# Side-chain edits in a minibinder for L-threonylcarbamoyladenylate synthase

The target is L-threonylcarbamoyladenylate synthase from a Dehalococcoidia bacterium.

Target sequence: MSNLSTSISRSVQILRDGGVIALPTDTLYGISANALDPEAAAKVFSVKDRGERSPLPIFVSDTGDLYKYGRDIPDTAVRLAEIFWPGKLTIVVGKSDLVPDVVSGGIDTVGLRIPDHPAPRGIVAQLGAPITATSANVSGKPALTAAEDVVAELGSRLDLVLDGGNLAPSAPSTVIDVTADPPRILRQGALSASDIQKLAGIDLEV

Starting binder sequence: MERELEVDARSPEEGREKALEKANREVPPEVTLANVLVRIYDPEGEVVLYEIYHLVRDEDGRFRVWPGERARRARR

Predicted complex (target, then binder):
């Protein structure tokens, strides 16, 4: 069994038990819990010292998960996923009843992403459930890109840190709300609004 | 009050065993909580995982991997 495969299997075991982990992604180190386990997902806010319960995006395994974890999925969401996933785009859709309210911060939408990194993709696939996807930092502090820094800053609040080395510099994902017409950029990140407009052939409200 | 400990291991199973052994050996009896950072190495000597064991003394005075929120929720 490869080193990554062993790390994925151990991470999945921890997540199934309601634990909270940190893992590498194509942007930043992330904090993950099983998104379908409301008590585990709630721990993410304690890890980050986040007083307000803002929405947590979730990592999913394939584009079909838009229909499983989302509701009222417009053709635009599918087109964006086909072009930009795996990658640095979070697509906000209507929330299905499968996603607990704690994950969405009590609102009727949820952000979904397939990250371009084998660790979170392998974990989601083996767990058979989406995982929360928020940056590995105490709220209000810089996001962390090295496993040793995540251990130093957050280790006492986590159950596992999957070591993916030092991540290449990246902005966080761009967040687009496709429940609006036209779709709206909620956070300008690694993908520019103009590139999204050009590649997907859509108008955006910025 | 709690203690912070560190161990190195070649597998999660070895890490768990070393964490319990070190906490039971080194932590004074009046201290009931220990956190053990386990570095898990691959055969090439690179760290691939960090596990954090949150240990609690049981009624006989020995540290156990507490069934924690993970285990408590599994038993609910």
């Amino acid at each position: 069994m490869s080193n990554l495969s062993t790390s994925i299997s151990r991470s999945v075991q921890i997540l199934r038990d309601g634990g909270v982990i940190a893992l590498p992604t194509d942007t930043l180190y992330g904090i993950s819990a099983n998104a379908l386990d409301p008590e585990a997902a709630a721990k993410v806010f304690s890890v980050k010292d986040r007083g307000e319960r803002s929405p947590l995006p979730i990592f999913v395994s394939d584009t079909g998960d838009l229909y499983k974890y989302g509701r009222d999925i417009p053709d635009t969401a599918v087109r964006l996923a086909e072009i930009f996933w795996p990658g640095k785009l979070t697509i906000v859709v209507g929330k299905s009843d499968l996603v607990p309210d704690v994950v969405s911060g009590g609102i009727d939408t949820v952000g979904l992403r397939i990250p371009d990194h084998p660790a979170p993709r392998g974990i989601v696939a083996q767990l058979g459930a989406p995982i929360t996807a928020t940056s590995a930092n105490v709220s209000g502090k810089p996001a962390l890109t090295a496993a040793e820094d995540v251990v130093a800053e957050l280790g006492s609040r986590l159950d596992l840190v999957l070591d993916g080395g030092n991540l290449a510099p990246s902005a966080p994902s761009t967040v687009i709300d496709v429940t609006a017409d036209p779709p709206r950029i909620l956070r300008q990140g690694a993908l520019s609004a103009s590139d999204i407009q050009k590649l997907a052939g859509i108008d955006l409200e910025v | 009050m709690e203690r912070e400990l560190e161990v190195d291991a070649r597998s999660p199973e070895e890490g768990r065993e070393k964490a319990l052994e070190k906490a039971n050996r080194e932590v004074p009896p009046e201290v009931t909580l220990a956190n053990v950072l386990v570095r898990i190495y691959d055969p090439e000597g690179e760290v691939v995982l960090y596990e954090i064991y949150h240990l609690v003394r049981d009624e006989d005075g020995r540290f156990r991997v507490w069934p924690g929120e993970r285990a408590r929720r599994a038993r609910r």

All structures and binding effects described here were computed, and none was measured.

## Leu49Arg/Arg70Ser

Leu49Arg/Arg70Ser was predicted to bind far more weakly than the starting design, the initial baseline. Leu49, on the binder's third strand, had rested against target Ser7, Arg10, Leu160 and Leu162, and loop residue Arg70 against target Ile14 and Asp17. No reliable pose emerged. A positive charge beside Arg10 and the leucines was plausibly unfavorable, although either edit could have been responsible.

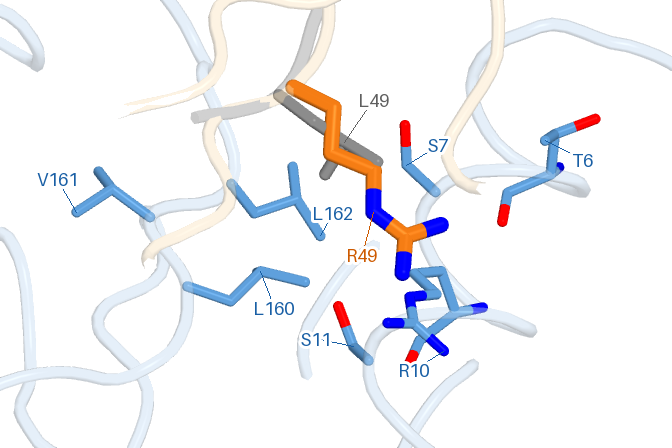
Leu49Arg superimposed on the baseline's pose near target Ser7, Arg10, Leu160 and Leu162, with the old side chain gray, the new one orange and target residues blue. The close-ups each come from a single predicted structure, whose polar contacts are dashed; only those that persist from model to model count as bonds in the text.

## Leu49Tyr/Tyr50Asn

With Leu49Tyr/Tyr50Asn, the modelled interface deteriorated sharply, leaving the binder's placement uncertain. Binder Tyr50 had covered target Val151, Val161 and Asp163 while hydrogen-bonding to Val161, backbone to backbone. Asparagine may have offered too little nonpolar surface, or tyrosine may have crowded position 49.

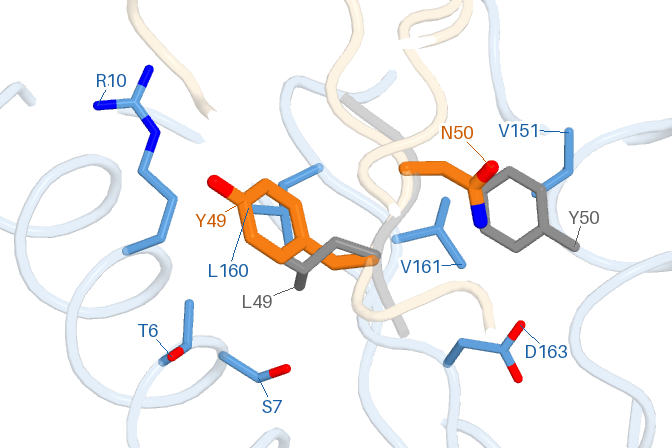
Leu49Tyr/Tyr50Asn with target Arg10, Val151, Leu160 and Val161.

## Val48Ile

Val48Ile strengthened the modelled interaction and became the baseline. This strand position kept its backbone hydrogen bond to target Asp163 and gained contact with Asn3, on a target helix. Isoleucine retains valine's strand-favoring branched shape, and its extra carbon probably supplied the reach.

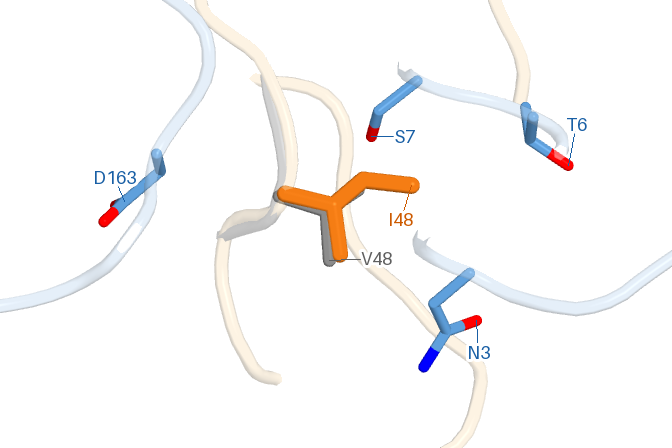
Val48Ile with target Asn3, Thr6, Ser7 and Asp163.

## Leu37Val/Asp42Glu

The Leu37Val/Asp42Glu variant was predicted to bind more weakly. Position 37, on the binder's second strand, still touched target Val151. In the following loop, Glu42 touched target Asn3 but lacked the hydrogen bond Asp42 had made to it. Elsewhere, binder Leu49 lost contact with Leu162, Glu51 its packing on Arg10, and Arg70 a hydrogen bond to the Asp159 backbone. Neither edit was tested alone.

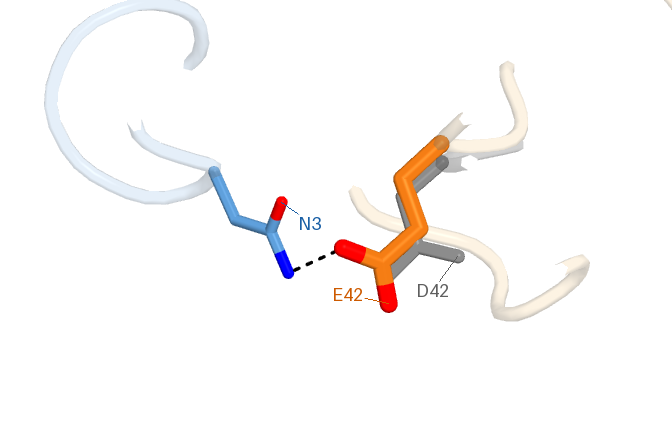
Asp42Glu with target Asn3.

## Tyr53Trp

Tyr53Trp made the modelled interaction much weaker. Both rings merely grazed target Arg10, so direct contacts explained little. The adjacent binder residue, Ile52, lost its packing against target Leu158 and Asp159, suggesting that the larger ring disturbed how the third strand sat.

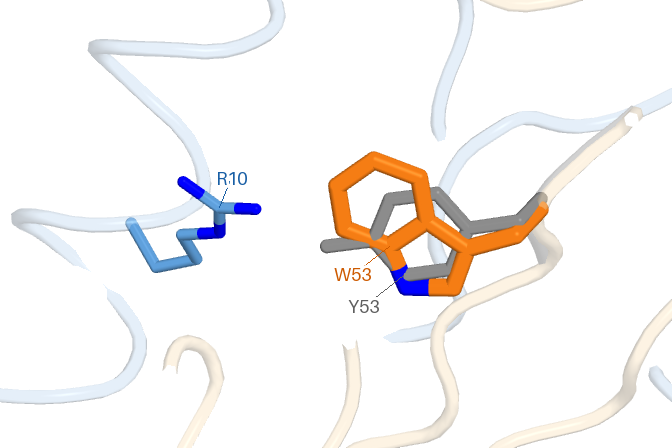
Tyr53Trp with target Arg10.

## Glu44Asp

Predicted binding was essentially unchanged by Glu44Asp, which was not retained. Glu44, in a binder loop, had only brushed target Asn3, and the shorter aspartate made no persistent contact. There was apparently little to lose.

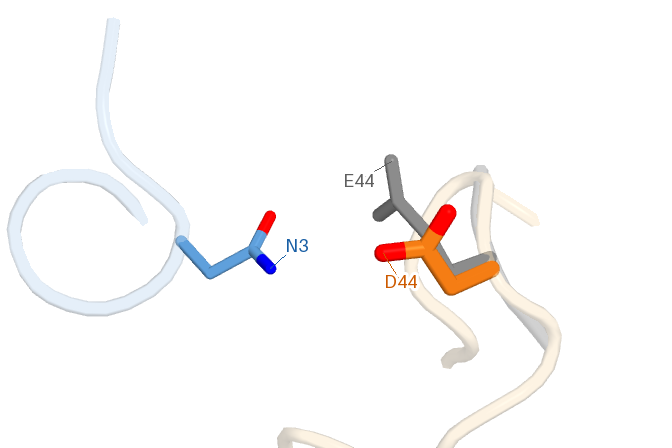
Glu44Asp with target Asn3.

## Arg75Phe

Arg75Phe left the modelled interface about as good as before, and the baseline stood. Neither side chain, near the binder's C-terminus, consistently engaged the target, which probably explains why exchanging a charge for an aromatic ring mattered so little.

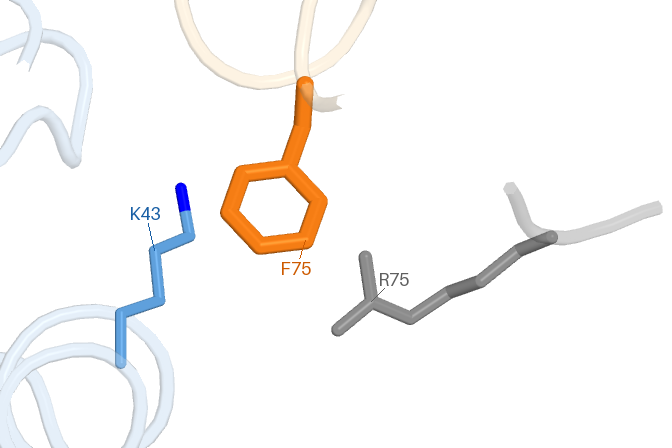
Arg75Phe near target Lys43, with the earlier binder superimposed on the variant's pose.

## Val47Ile/Leu49Met

Val47Ile/Leu49Met was predicted to bind more tightly, and both edits entered the baseline. Loop position 47 remained in marginal contact with target Asp163. Met49 kept leucine's partners, target Ser7, Arg10, Leu160 and Leu162, and added Thr6. Its long, flexible side chain seemed suited to this site between a target helix and strand. The gain came despite binder Glu51 losing its packing on Arg10 and Ile52 its contact with Gly155.

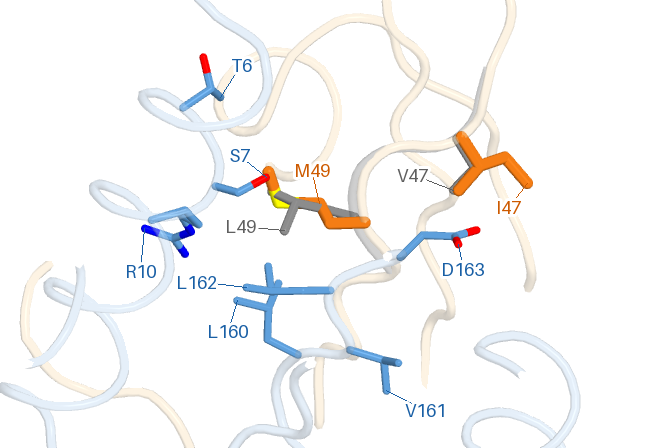
Val47Ile/Leu49Met with target Thr6, Arg10, Leu160, Leu162 and Asp163.

## Tyr50Met

The modelled interface deteriorated greatly with Tyr50Met. Methionine preserved the backbone bond to target Val161 and the packing on Val151, Val161 and Asp163, and even reached Ala147. Binder Ile47 gained packing on Asp163 and Ile52 on Gly155, while Pro12 lost Thr6. These contacts did not account for so large a decline. A rigid, flat ring may cover the valines better than a flexible chain.

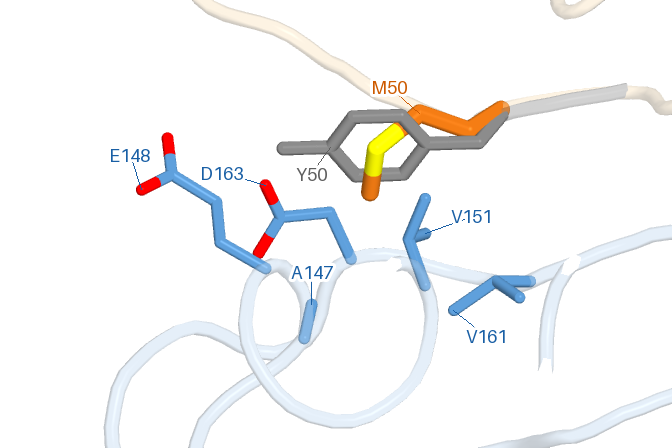
Tyr50Met with target Ala147, Val151, Val161 and Asp163.

## Met49Leu

Met49Leu weakened the modelled interaction. Leucine gave up target Thr6, although binder Glu51 regained packing on Arg10 and Ile52 on Gly155. Because Ile47 stayed in place, this reversal isolated methionine's advantage over leucine, which plausibly came from its longer reach.

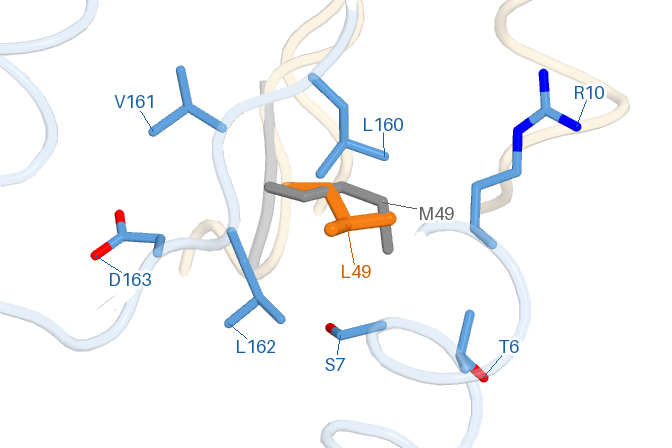
Met49Leu with target Thr6, Arg10, Leu160 and Leu162.

## Ile47His/Tyr50Gly

For Ile47His/Tyr50Gly, predicted binding was far weaker, and no dependable pose was found. Binder Ile47 had scarcely met target Asp163, whereas Tyr50 had covered Val151 and Val161. Glycine removes that cover and tends to destabilize strands, making it the likelier cause, though histidine could have contributed.

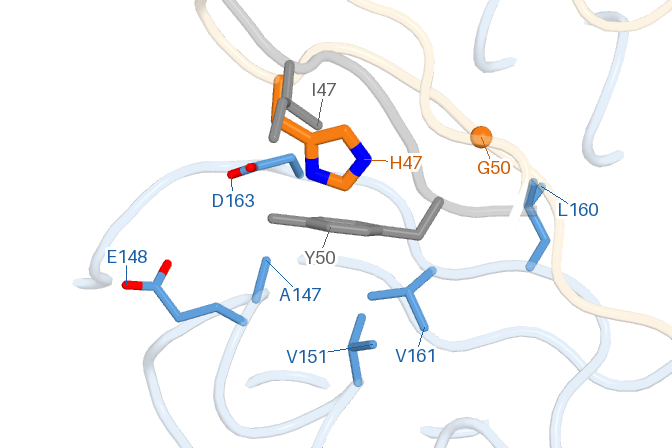
Ile47His/Tyr50Gly superimposed on the baseline's pose near target Val151, Val161 and Asp163.

## Glu51Arg/Ile52Val

Glu51Arg/Ile52Val caused a steep deterioration of the modelled interface, and the binder could not be placed with confidence. On the third strand, Glu51 had formed a salt bridge with target Arg10 and touched Ile14 and Leu160. Ile52 had lain against target Leu158, Asp159 and Leu160, with a backbone bond to Asp159. Reversing the charge probably brought repulsion from Arg10, and the shorter valine may have loosened the packing.

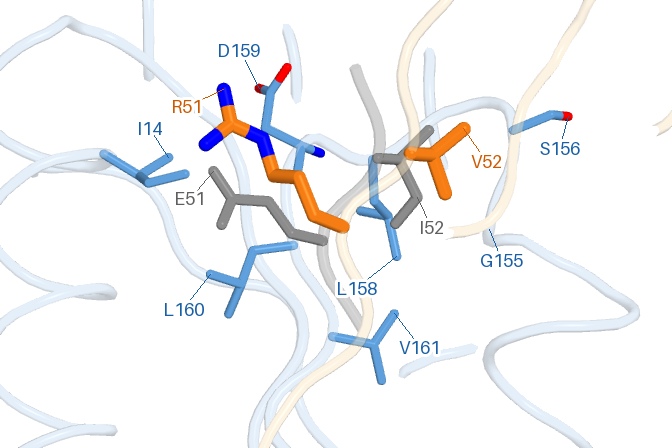
Glu51Arg/Ile52Val with target Ile14, Leu158, Asp159 and Leu160.

## Glu51Asp/Ile52Thr

Glu51Asp/Ile52Thr was predicted to bind much more weakly. Asp51 kept the salt bridge to target Arg10 and contact with Leu160, but lost Ile14. Thr52 retained only the backbone bond to Asp159, and binder His54 lost its hold on target Ser156 and the Leu158 backbone. The salt bridge apparently could not compensate for the packing these smaller side chains gave up.

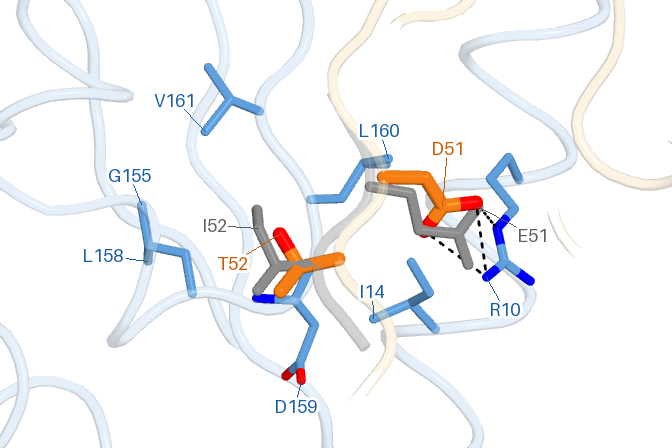
Glu51Asp/Ile52Thr with target Arg10, Ile14, Leu158 and Asp159.

## Glu51Leu/Ile52Ser

The modelled interaction became far weaker with Glu51Leu/Ile52Ser. Leu51 touched only target Leu160 and could form no salt bridge, while Ser52 kept just the backbone bond to Asp159. Binder Pro12, Met49 and His54 lost contact with Thr6, Leu162 and Ser156, respectively. As with threonine, a small polar residue at 52 left the target's loop without isoleucine's packing, though its share of the decline was not isolated.

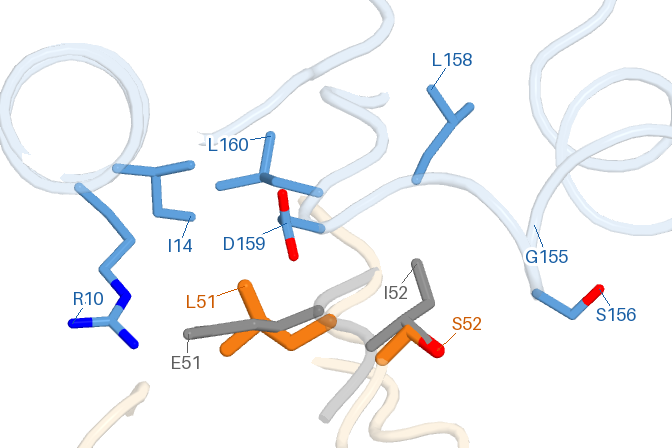
Glu51Leu/Ile52Ser with target Arg10, Leu158, Asp159 and Leu160.

## Asp42Ser/Met49Ile

Asp42Ser/Met49Ile made little difference to predicted binding and was not carried forward. Ser42 lost the hydrogen bond to target Asn3, and Ile49 no longer reached Thr6 or Leu162. However, binder Glu44 now hydrogen-bonded to Asn3, and Ile48 took up contact with Thr6. Ile52 also regained Gly155, while Pro12 lost Thr6 and Glu51 lost Leu160. Neighboring residues may thus have offset the losses.

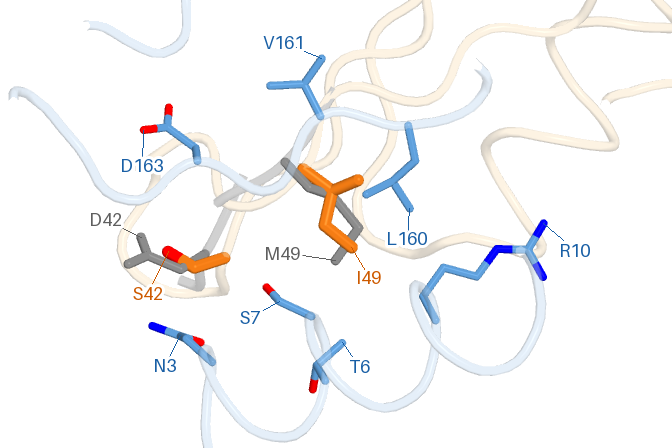
Asp42Ser/Met49Ile with target Asn3, Thr6, Arg10 and Leu160.

## His54Phe/Gly68Lys

With His54Phe/Gly68Lys, the modelled interface deteriorated. Binder His54, on the third strand, had touched target Ser156 and hydrogen-bonded to the Leu158 backbone. Phenylalanine, whose ring cannot make that bond, had no lasting contact. In a binder loop, Lys68 lost glycine's backbone bond to target Asp17 and only skimmed Asp159. Binder Ile52 gained Gly155, but Glu51 lost Ile14. Either missing hydrogen bond could have mattered.

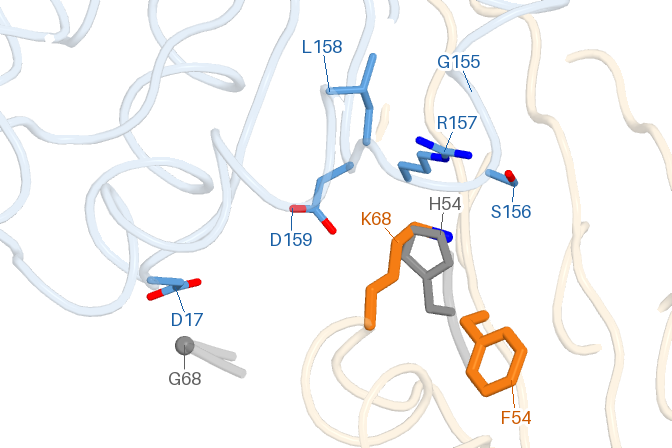
His54Phe/Gly68Lys with target Asp17, Ser156, Leu158 and Asp159.

## The final design

The best design carried Val47Ile, Val48Ile and Leu49Met. It was predicted to bind far more tightly than the starting design, with a confidently modelled interface.

Final binder sequence: MERELEVDARSPEEGREKALEKANREVPPEVTLANVLVRIYDPEGEIIMYEIYHLVRDEDGRFRVWPGERARRARR

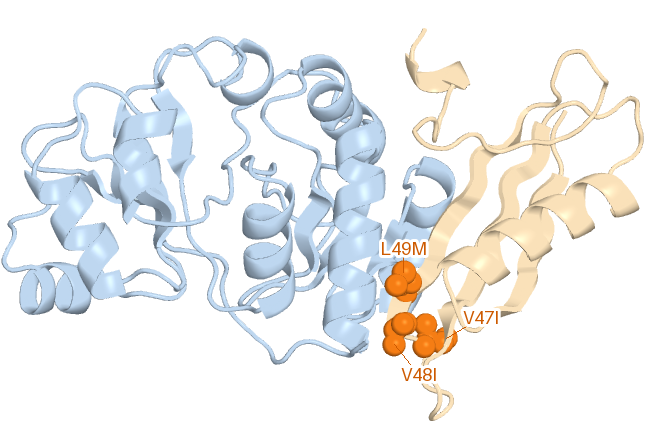
The final complex, with the target pale blue, the binder pale orange and side chains that differ from the start as orange spheres.

## What this target wants from a binder

The predictions favored a binder strand paired with the target's exposed backbone, with positions 48, 50 and 52 hydrogen-bonded to target Asp163, Val161 and Asp159. Isoleucine suited position 48, where it reached Asn3. At 49, beside Thr6, Arg10, Leu160 and Leu162, methionine outperformed leucine, and isoleucine was tolerated alongside Asp42Ser. Position 50 favored tyrosine over every replacement tried, probably for its ring's fit against Val151 and Val161.

Further along, the models favored keeping glutamate at 51 for Arg10 and Ile14, nonpolar isoleucine at 52 for Leu158 and Leu160, and the hydrogen bonds from His54 and Gly68. These preferences came from paired edits and were less certain individually. Positions 44 and 75 tolerated the changes tried.

The predictions argued against methionine at 50 and tryptophan at 53. With the same caution about paired edits, they also disfavored arginine at 49 or 51 near target Arg10, tyrosine at 49, and small or polar replacements at 50 and 52.